Q: The target is a lipocalin-like domain-containing protein from Bacteria candidate phyla.

Target sequence: MSKTGDWQGTWTIDYLTWTGDRNQGVVILDDERCLSGSDALYRYSGRYTVRDRTLLCDGVEMTPANGCRVTPWGEEASACQVVLWGRRAGAAIEGMMINPGNPHLRFRMTRQTS

Starting minibinder: SFESKIIRFTIRYEGKNVPVSIDPIIDEDEPEIFVVVSAQGKSKNKTIPLSEDPDLEIYKLLLELLQ

Co-folded model of the target and the binder:
């Protein structure tokens, strides 16, 4: 298992939903390998692992919030699970948000300084 | 850069038609493939080195999902 110290902290996340909305939010990677965060439409909860320059978040639960009643793919649901897979270059991670059976969404995370 | 393409098909398993999706991500800069396989409302994922047989490893994941 790789050390997570270089990965821990607060990140801005950006992605486009399948329906064309740009969502920007905050993701926190903590010292217990947990991922949490939110954007204007969703709250995030899950776990993360890192290997070399790869971030893998298997089974991230996205829960609609603030009156949102649909997933990023426009499907009505009280929650959905996604896999985040991405590669880091410096202070940025680019990758895919995967919900099985749906088209992949690209995401970008950018490290914040606290 | 990444390439990805969802692959969908249906298999016959234990008398049922079971929809399957395979979601590979290929990073042309790395000698590996990341794949998510899903069936019956469940999914599994794996990073498969190109030194291995990706088709065999995907098949193994599918069998695990169907159990």
């Amino acid at each position: 298992m790789s050390k997570t110290g270089d990965w821990q902290g607060t990140w801005t996340i950006d992605y486009l939903t399948w329906t064309g909305d740009r969502n920007q939010g905050v993701v926190i990677l903590d010292d217990e390998r947990c991922l949490s965060g939110s954007d204007a439409l969703y709250r995030y909860s899950g776990r993360y692992t890192v290997r070399d320059r790869t971030l893998l978040c298997d089974g991230v639960e996205m829960t609609p919030a603030n009156g949102c009643r649909v997933t990023p793919w426009g499907e009505e649901a009280s929650a959905c699970q996604v896999v985040l897979w991405g590669r880091r270059a410096g202070a940025a991670i680019e990758g895919m948000m995967i919900n099985p059976g749906n088209p992949h969404l690209r995401f970008r995370m950018t490290r914040q300084t606290s | 850069s990444f390439e990805s393409k969802i692959i969908r098909f249906t298999i016959r398993y234990e008398g049922k038609n079971v929809p399957v999706s395979i979601d590979p991500i290929i990073d042309e800069d790395e000698p590996e493939i990341f794949v998510v396989v899903s069936a019956q409302g469940k999914s599994k994922n794996k990073t498969i080195p190109l030194s291995e047989d990706p088709d065999l490893e995907i098949y193994k994941l599918l069998l695990e999902l169907l159990q």

Every structure and binding effect here is a prediction, with no binder made or tested.

The first candidate is Phe34Tyr in the binder. How does it fare?

A: Phe34, on strand 3, rests against the target's Leu56, Val83, Trp85 and Ile98. The change is predicted to impair binding, so the starting design remains the template, the best so far. No reliable pose emerges; the added hydroxyl probably suits this hydrophobic patch poorly.

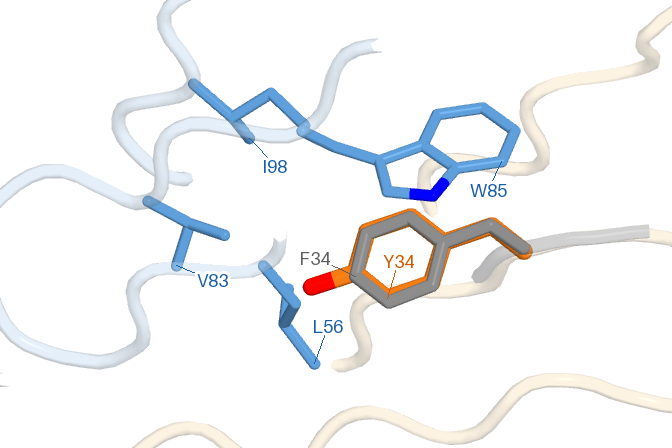
Phe34Tyr near Leu56, Val83, Trp85 and Ile98, with the old side chain gray, the new one orange and target residues blue. In every panel, a dashed line is a polar contact in that particular model; the text follows the consensus of the predictions, so the two can differ.

Q: What about Ile6His + Asp27Trp?

A: Ile6 grazes the target's Asn102, and Asp27 forms a salt bridge with its Arg87. The pair is expected to hurt. The binder cannot be placed with confidence, and losing the charge pairing is one possible cause.

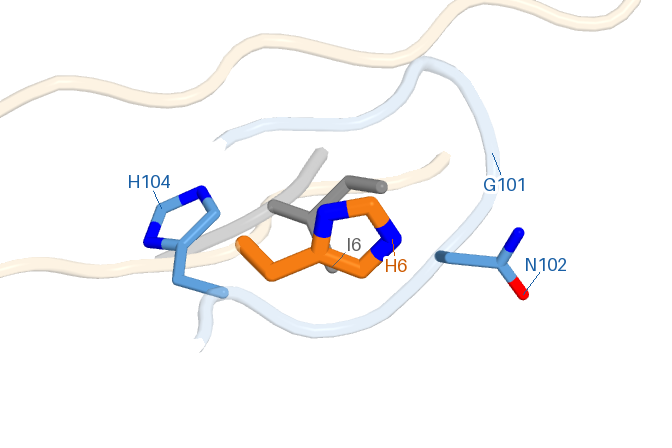
Ile6His beside target Gly101, Asn102 and His104.

Q: And Phe34Ile?

A: This replaces the ring lying on target Leu56, Val83, Trp85 and Ile98, and is predicted to be deleterious. The pose is uncertain. Since tyrosine also falls short, the patch seems to prefer a side chain both aromatic and nonpolar.

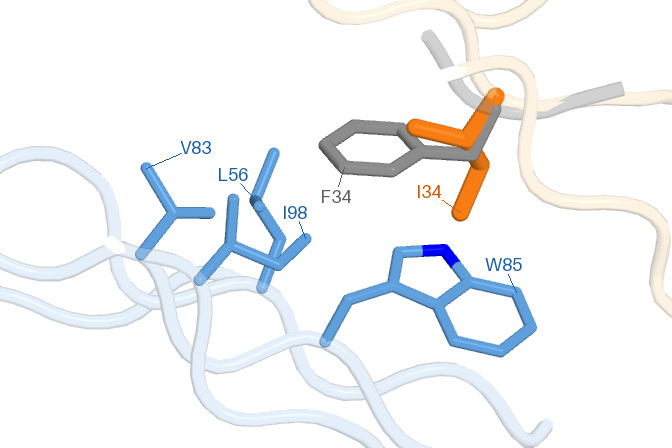
Phe34Ile overlaid on the template's pose, with target Leu56, Val83, Trp85 and Ile98.

Q: What does Asp23Asn + Ile25Val do?

A: On strand 2, Asp23 touches target His104, while Ile25 lies against Trp85, Met96 and Ile98. The pair is predicted to improve binding and becomes the template. Asn23 hydrogen-bonds to target His104 and the backbone of Gly101 and Asn102, and contacts Ile98. Val25 keeps Trp85 and Met96, while binder Glu30 loses its salt bridge to Arg87. Unlike a carboxylate, an amide can donate hydrogen bonds, which may explain the gain.

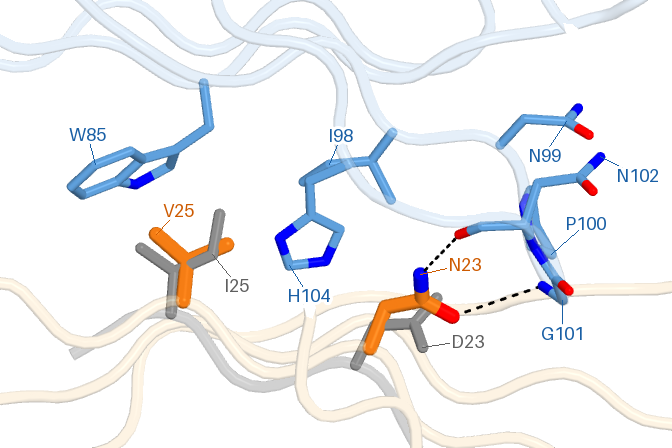
Asp23Asn + Ile25Val with target Trp85, Ile98, Gly101, Asn102 and His104.

Q: How about Ser4Leu + Asp27Gln?

A: Ser4, on strand 1, sits against target His104, and Asp27 pairs with Arg87. This candidate is far less likely to bind, by the model, and has no dependable pose. Leucine may crowd the target's loop, while glutamine gives up the negative charge.

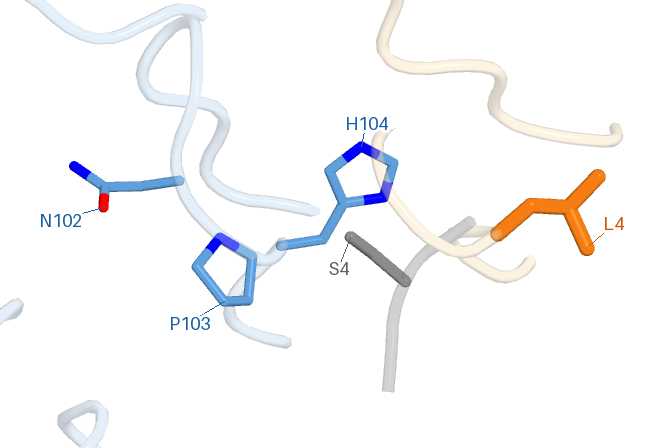
Ser4Leu overlaid on the template's pose, near target Asn102, Pro103 and His104.

Q: What happens with Ile6Glu + Pro24Asn + Glu30Asp?

A: Ile6 now contacts target Asn102 and Pro103, Pro24 skims His104, and Glu30 leans on Arg87 from a binder loop. The set is predicted to destabilize the complex. Glu6 hydrogen-bonds to the target's Gly101 backbone, and Asp30 and Asp27 gain salt bridges to its Arg87 and Arg53, respectively. However, binder Asn23 loses its bonds to the target backbone, which may outweigh those gains.

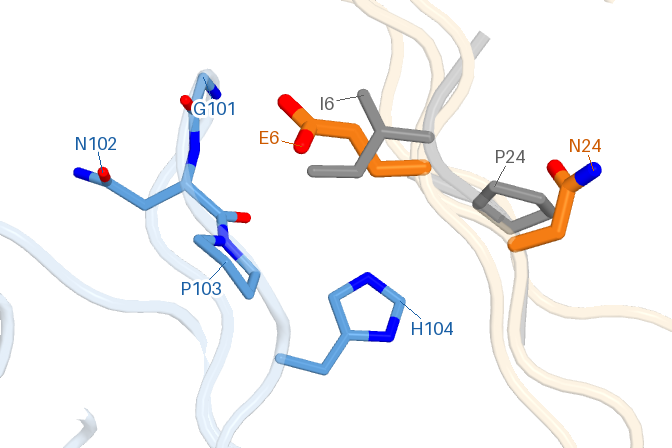
Ile6Glu + Pro24Asn along target Gly101 to His104.

Q: And Ile6Val + Ser21Ala?

A: Ile6 meets target Asn102 and Pro103, while Ser21, on strand 2, only brushes Pro100 and Gly101. These changes are expected to help, and both are kept. Val6 settles against target Gly101 and Asn102, and Ala21 hardly reaches Gly101. Smaller side chains perhaps fit this loop more comfortably.

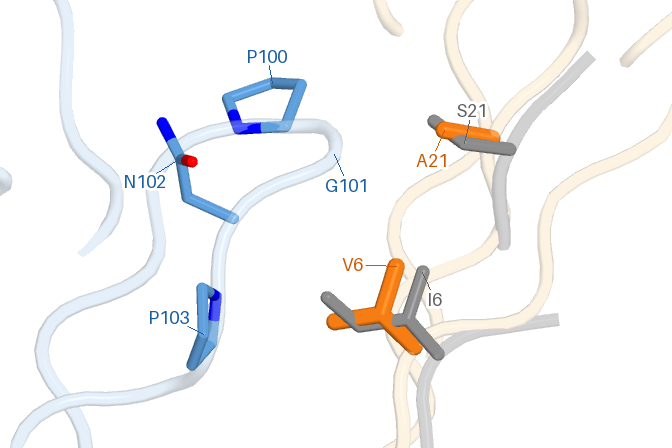
Ile6Val + Ser21Ala along target Pro100 to Pro103.

Q: What does Pro24Leu do on its own?

A: Pro24 makes only glancing contact with target His104. The change is predicted to be beneficial and joins the template. Leucine is just as peripheral, and binder Val6 loses contact with Asn102 while Asn23 loses its hydrogen bond to His104, so contacts do not explain the gain. Removing proline, which lacks a backbone NH, may make strand 2 more regular.

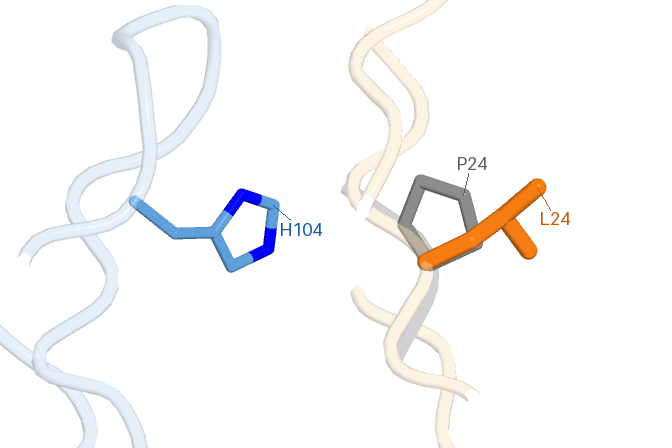
Pro24Leu next to target His104.

Q: How does Ser38Gly fare?

A: Ser38, on strand 3, rests on target Pro100. This candidate is more likely to bind, by the model, and is carried forward. Gly38 scarcely meets Pro100, but binder Ala21 now lies against it, and Asn23 regains its hydrogen bond to target His104. Removing the side chain may let the loop settle closer.

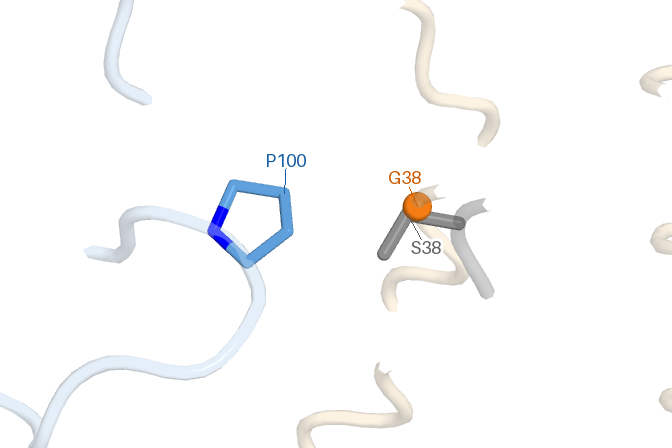
Ser38Gly next to target Pro100.

Q: What about Ser4Tyr + Leu24Ser?

A: Ser4 touches and hydrogen-bonds to target His104, which Leu24 only grazes. The pair is predicted to impair binding severely, leaving no trustworthy pose. As with leucine, bulk at position 4 is a suspect, though serine at 24 could also weaken the strand.

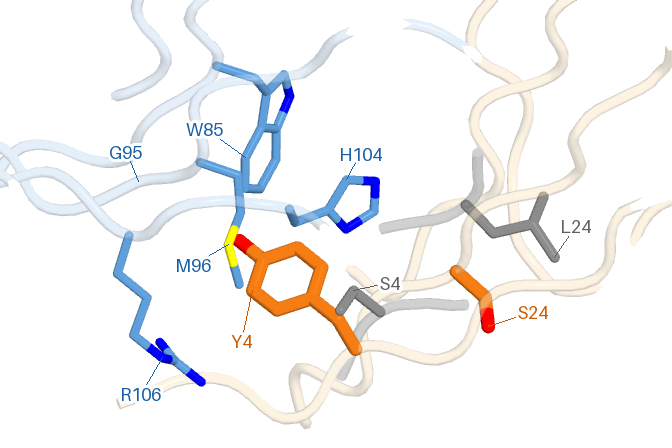
Ser4Tyr + Leu24Ser overlaid on the template's pose, with target Trp85, Met96, His104 and Arg106.

Q: And Val6Gln + Asn23Ile + Glu30Tyr?

A: Val6 touches target Gly101, Asn23 hydrogen-bonds to Gly101, Asn102 and His104, and Glu30 just reaches Arg87. The combination is predicted to be neutral, so the template stays. Ile23 keeps the packing on target Ile98, Pro100 and His104 without the hydrogen bonds, and Tyr30 lies against Arg87. Gln6 now bonds to the backbone of Gly101 and Asn102, possibly taking over the role of Asn23.

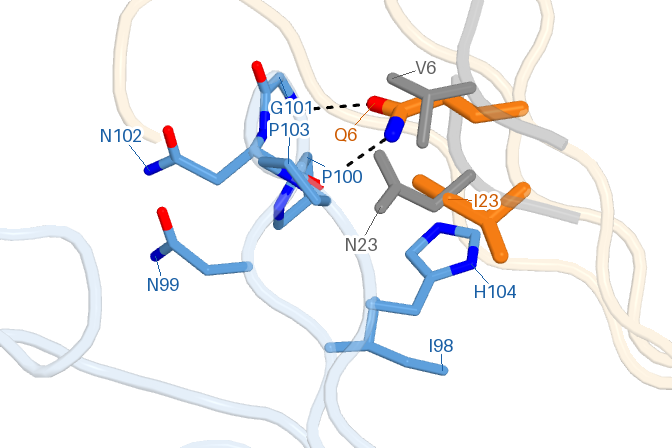
Val6Gln + Asn23Ile along target Ile98 to His104.

Q: What comes of Ser4Pro + Glu28Leu + Ser43His?

A: Ser4 bonds to target His104, the binder's loop residue Glu28 has no lasting contact, and Ser43, on strand 4, skims target Pro100. The set is predicted to stabilize the complex and becomes the template. Pro4 nestles against target Met96 and His104, while His43 hydrogen-bonds to Asp58 and contacts Val83 and Pro100. Leu28 still lacks a steady partner.

Target His104 now bonds to the binder's Leu24 backbone instead of Asn23. Binder Val36 gains contact with Val83, and Phe2 loses Met96. Pro4 and His43 plausibly supply the benefit by covering more surface, but neither is tried alone.

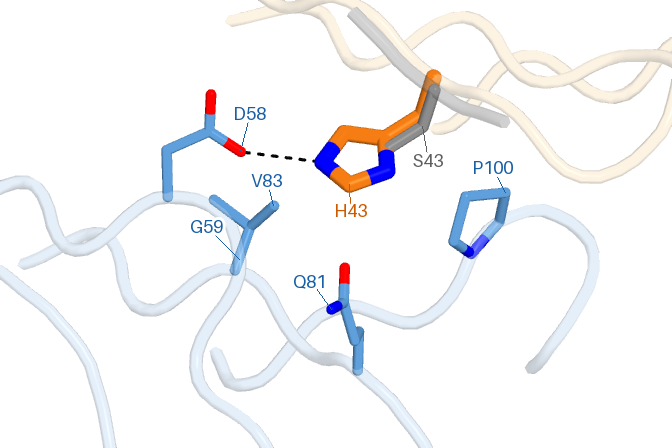
Ser43His with target Asp58, Val83 and Pro100.

Q: How about Pro4Arg + Asp27Glu?

A: Pro4 contacts target Met96 and His104; Asp27 lies on Trp85 and pairs with Arg87. These changes are expected to hurt badly, and no clear pose results. Glutamate preserves the charge, so crowding at position 4 again seems likely, although the longer acid could also fit poorly.

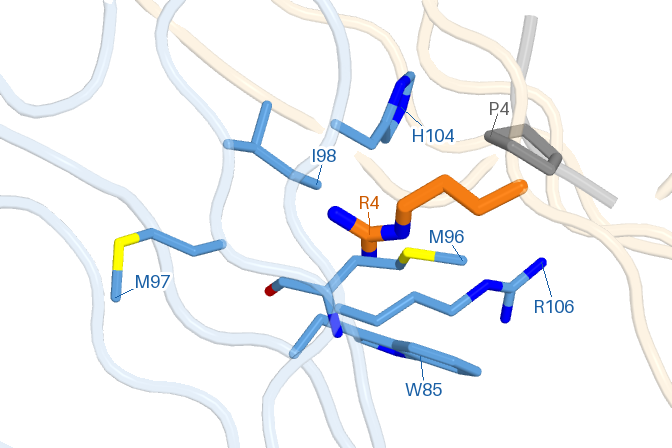
Pro4Arg overlaid on the template's pose, with target Trp85, Met96, His104 and Arg106.

Q: What does Asn45Val do?

A: Asn45, on strand 4, hydrogen-bonds to target Asp58. The change is expected to make little difference and is not kept. Val45 rests against target Asp58 and Val83, apparently trading a hydrogen bond for packing of similar worth.

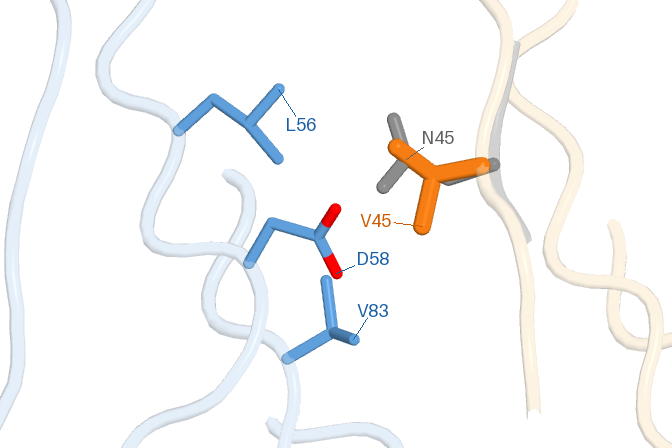
Asn45Val with target Leu56, Asp58 and Val83.

Q: And Lys5Gly + Arg8Leu?

A: On strand 1, Lys5 brushes target His104, while Arg8 touches Gly101 and hydrogen-bonds to its backbone. The pair is predicted to be strongly deleterious, with the binder's placement unresolved. Leucine's side chain cannot make that bond, and glycine may loosen the strand; either could be responsible.

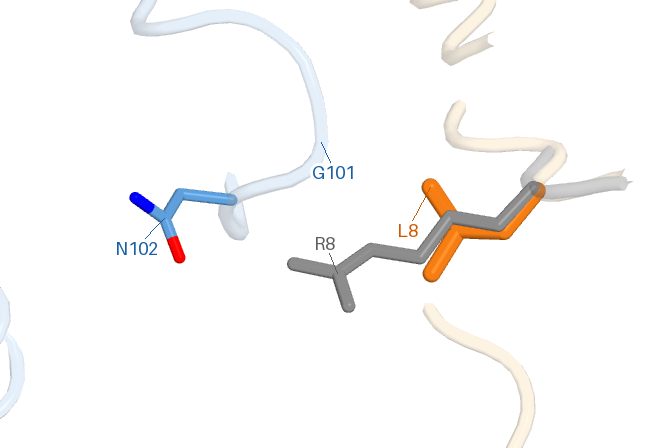
Arg8Leu overlaid on the template's pose, near target Gly101 and Asn102.

Q: What happens with Asn23Ser + Leu24Arg?

A: Asn23 contacts target Ile98 and His104 and bonds to the backbone of Gly101 and Asn102, while Leu24's backbone bonds to His104. This candidate is much less likely to bind, by the model, and lacks a reliable pose. Serine may be too short to reach the loop, with no Gln6 to compensate, but arginine could contribute too.

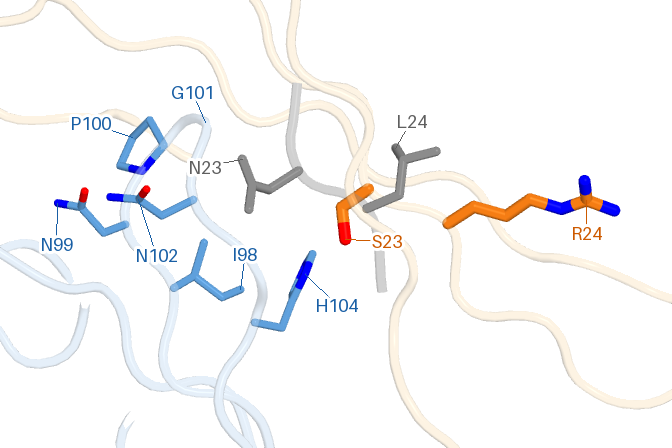
Asn23Ser + Leu24Arg overlaid on the template's pose, with target Ile98, Gly101, Asn102 and His104.

Q: How does Phe2Thr fare?

A: Phe2, on strand 1, covers target Trp85, Arg87 and Gly95, and its backbone bonds to Arg106. The change is predicted to impair binding. Thr2 retains only Trp85, and binder Val25 loses contact with Met96. A small polar side chain probably cannot span the surface that the ring covers.

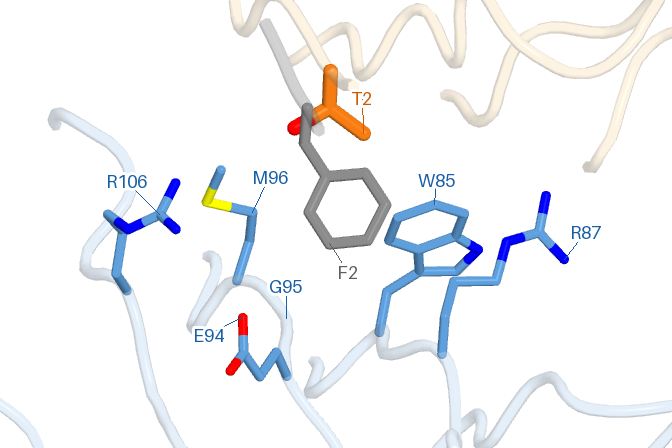
Phe2Thr with target Trp85, Arg87, Gly95, Met96 and Arg106.

Q: What about Arg8Ala + Phe34Thr + Val36Tyr?

A: Arg8 bonds to target Gly101, Phe34 covers Leu56, Val83, Trp85 and Ile98, and Val36 shares Val83 and Ile98. The set is predicted to destabilize the complex greatly, and no convincing pose emerges. Losing Phe34 probably contributes, given the single changes there, while the missing arginine and bulky tyrosine may add to the cost.

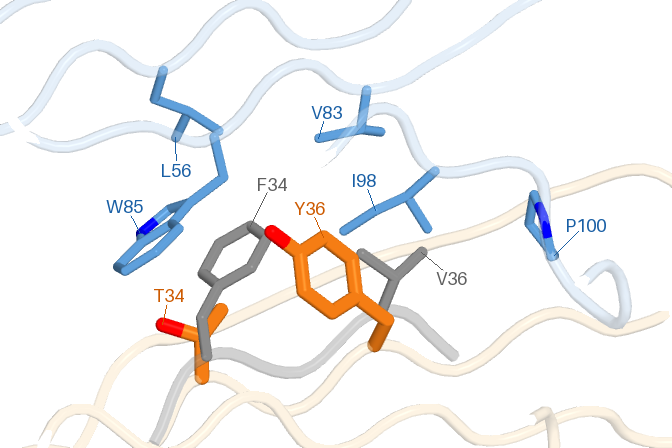
Phe34Thr + Val36Tyr overlaid on the template's pose, with target Leu56, Val83, Trp85, Ile98 and Pro100.

Q: Which design is best overall?

A: It is the template carrying Ser4Pro + Ile6Val + Ser21Ala + Asp23Asn + Pro24Leu + Ile25Val + Glu28Leu + Ser38Gly + Ser43His. By the model, it is far more likely to bind than the start, and its interface is predicted with confidence.

Final sequence: SFEPKVIRFTIRYEGKNVPVAINLVIDLDEPEIFVVVGAQGKHKNKTIPLSEDPDLEIYKLLLELLQ

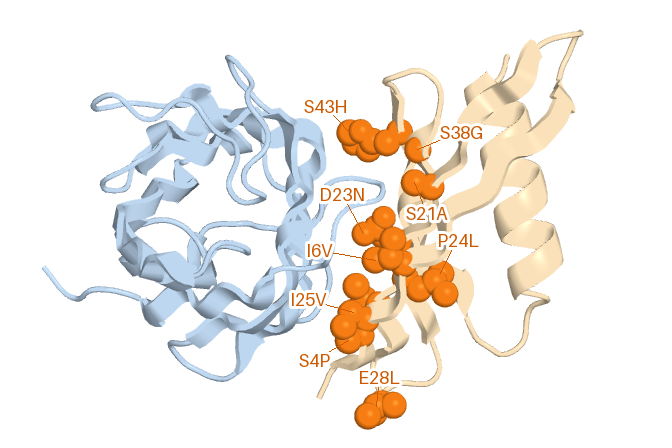
The final complex, with the target pale blue, the binder pale orange and side chains that differ from the start as orange spheres.

Q: What does this target want from a binder?

A: The predictions favor nonpolar cover for the target's strands around Leu56, Val83, Trp85, Met96 and Ile98. Phenylalanines at binder positions 2 and 34 have the clearest support, with Val25 and Val36 alongside. At the edges, binder Asp27 and Glu32 pair with target Arg87, and His43 bonds to target Asp58, where position 45 accepts asparagine or valine.

Against the target loop from Pro100 to His104, they favor compact side chains at binder positions 4 and 21, glycine at 38, and hydrogen-bond donors that reach the loop's backbone: Arg8 and Asn23, or perhaps Gln6 in place of the latter. Leucine is preferred to proline at 24.

They argue against replacing either phenylalanine. Less certainly, because those changes come in combinations, they also disfavor bulk at position 4, giving up Asp27, and leaving the target loop's backbone without partners.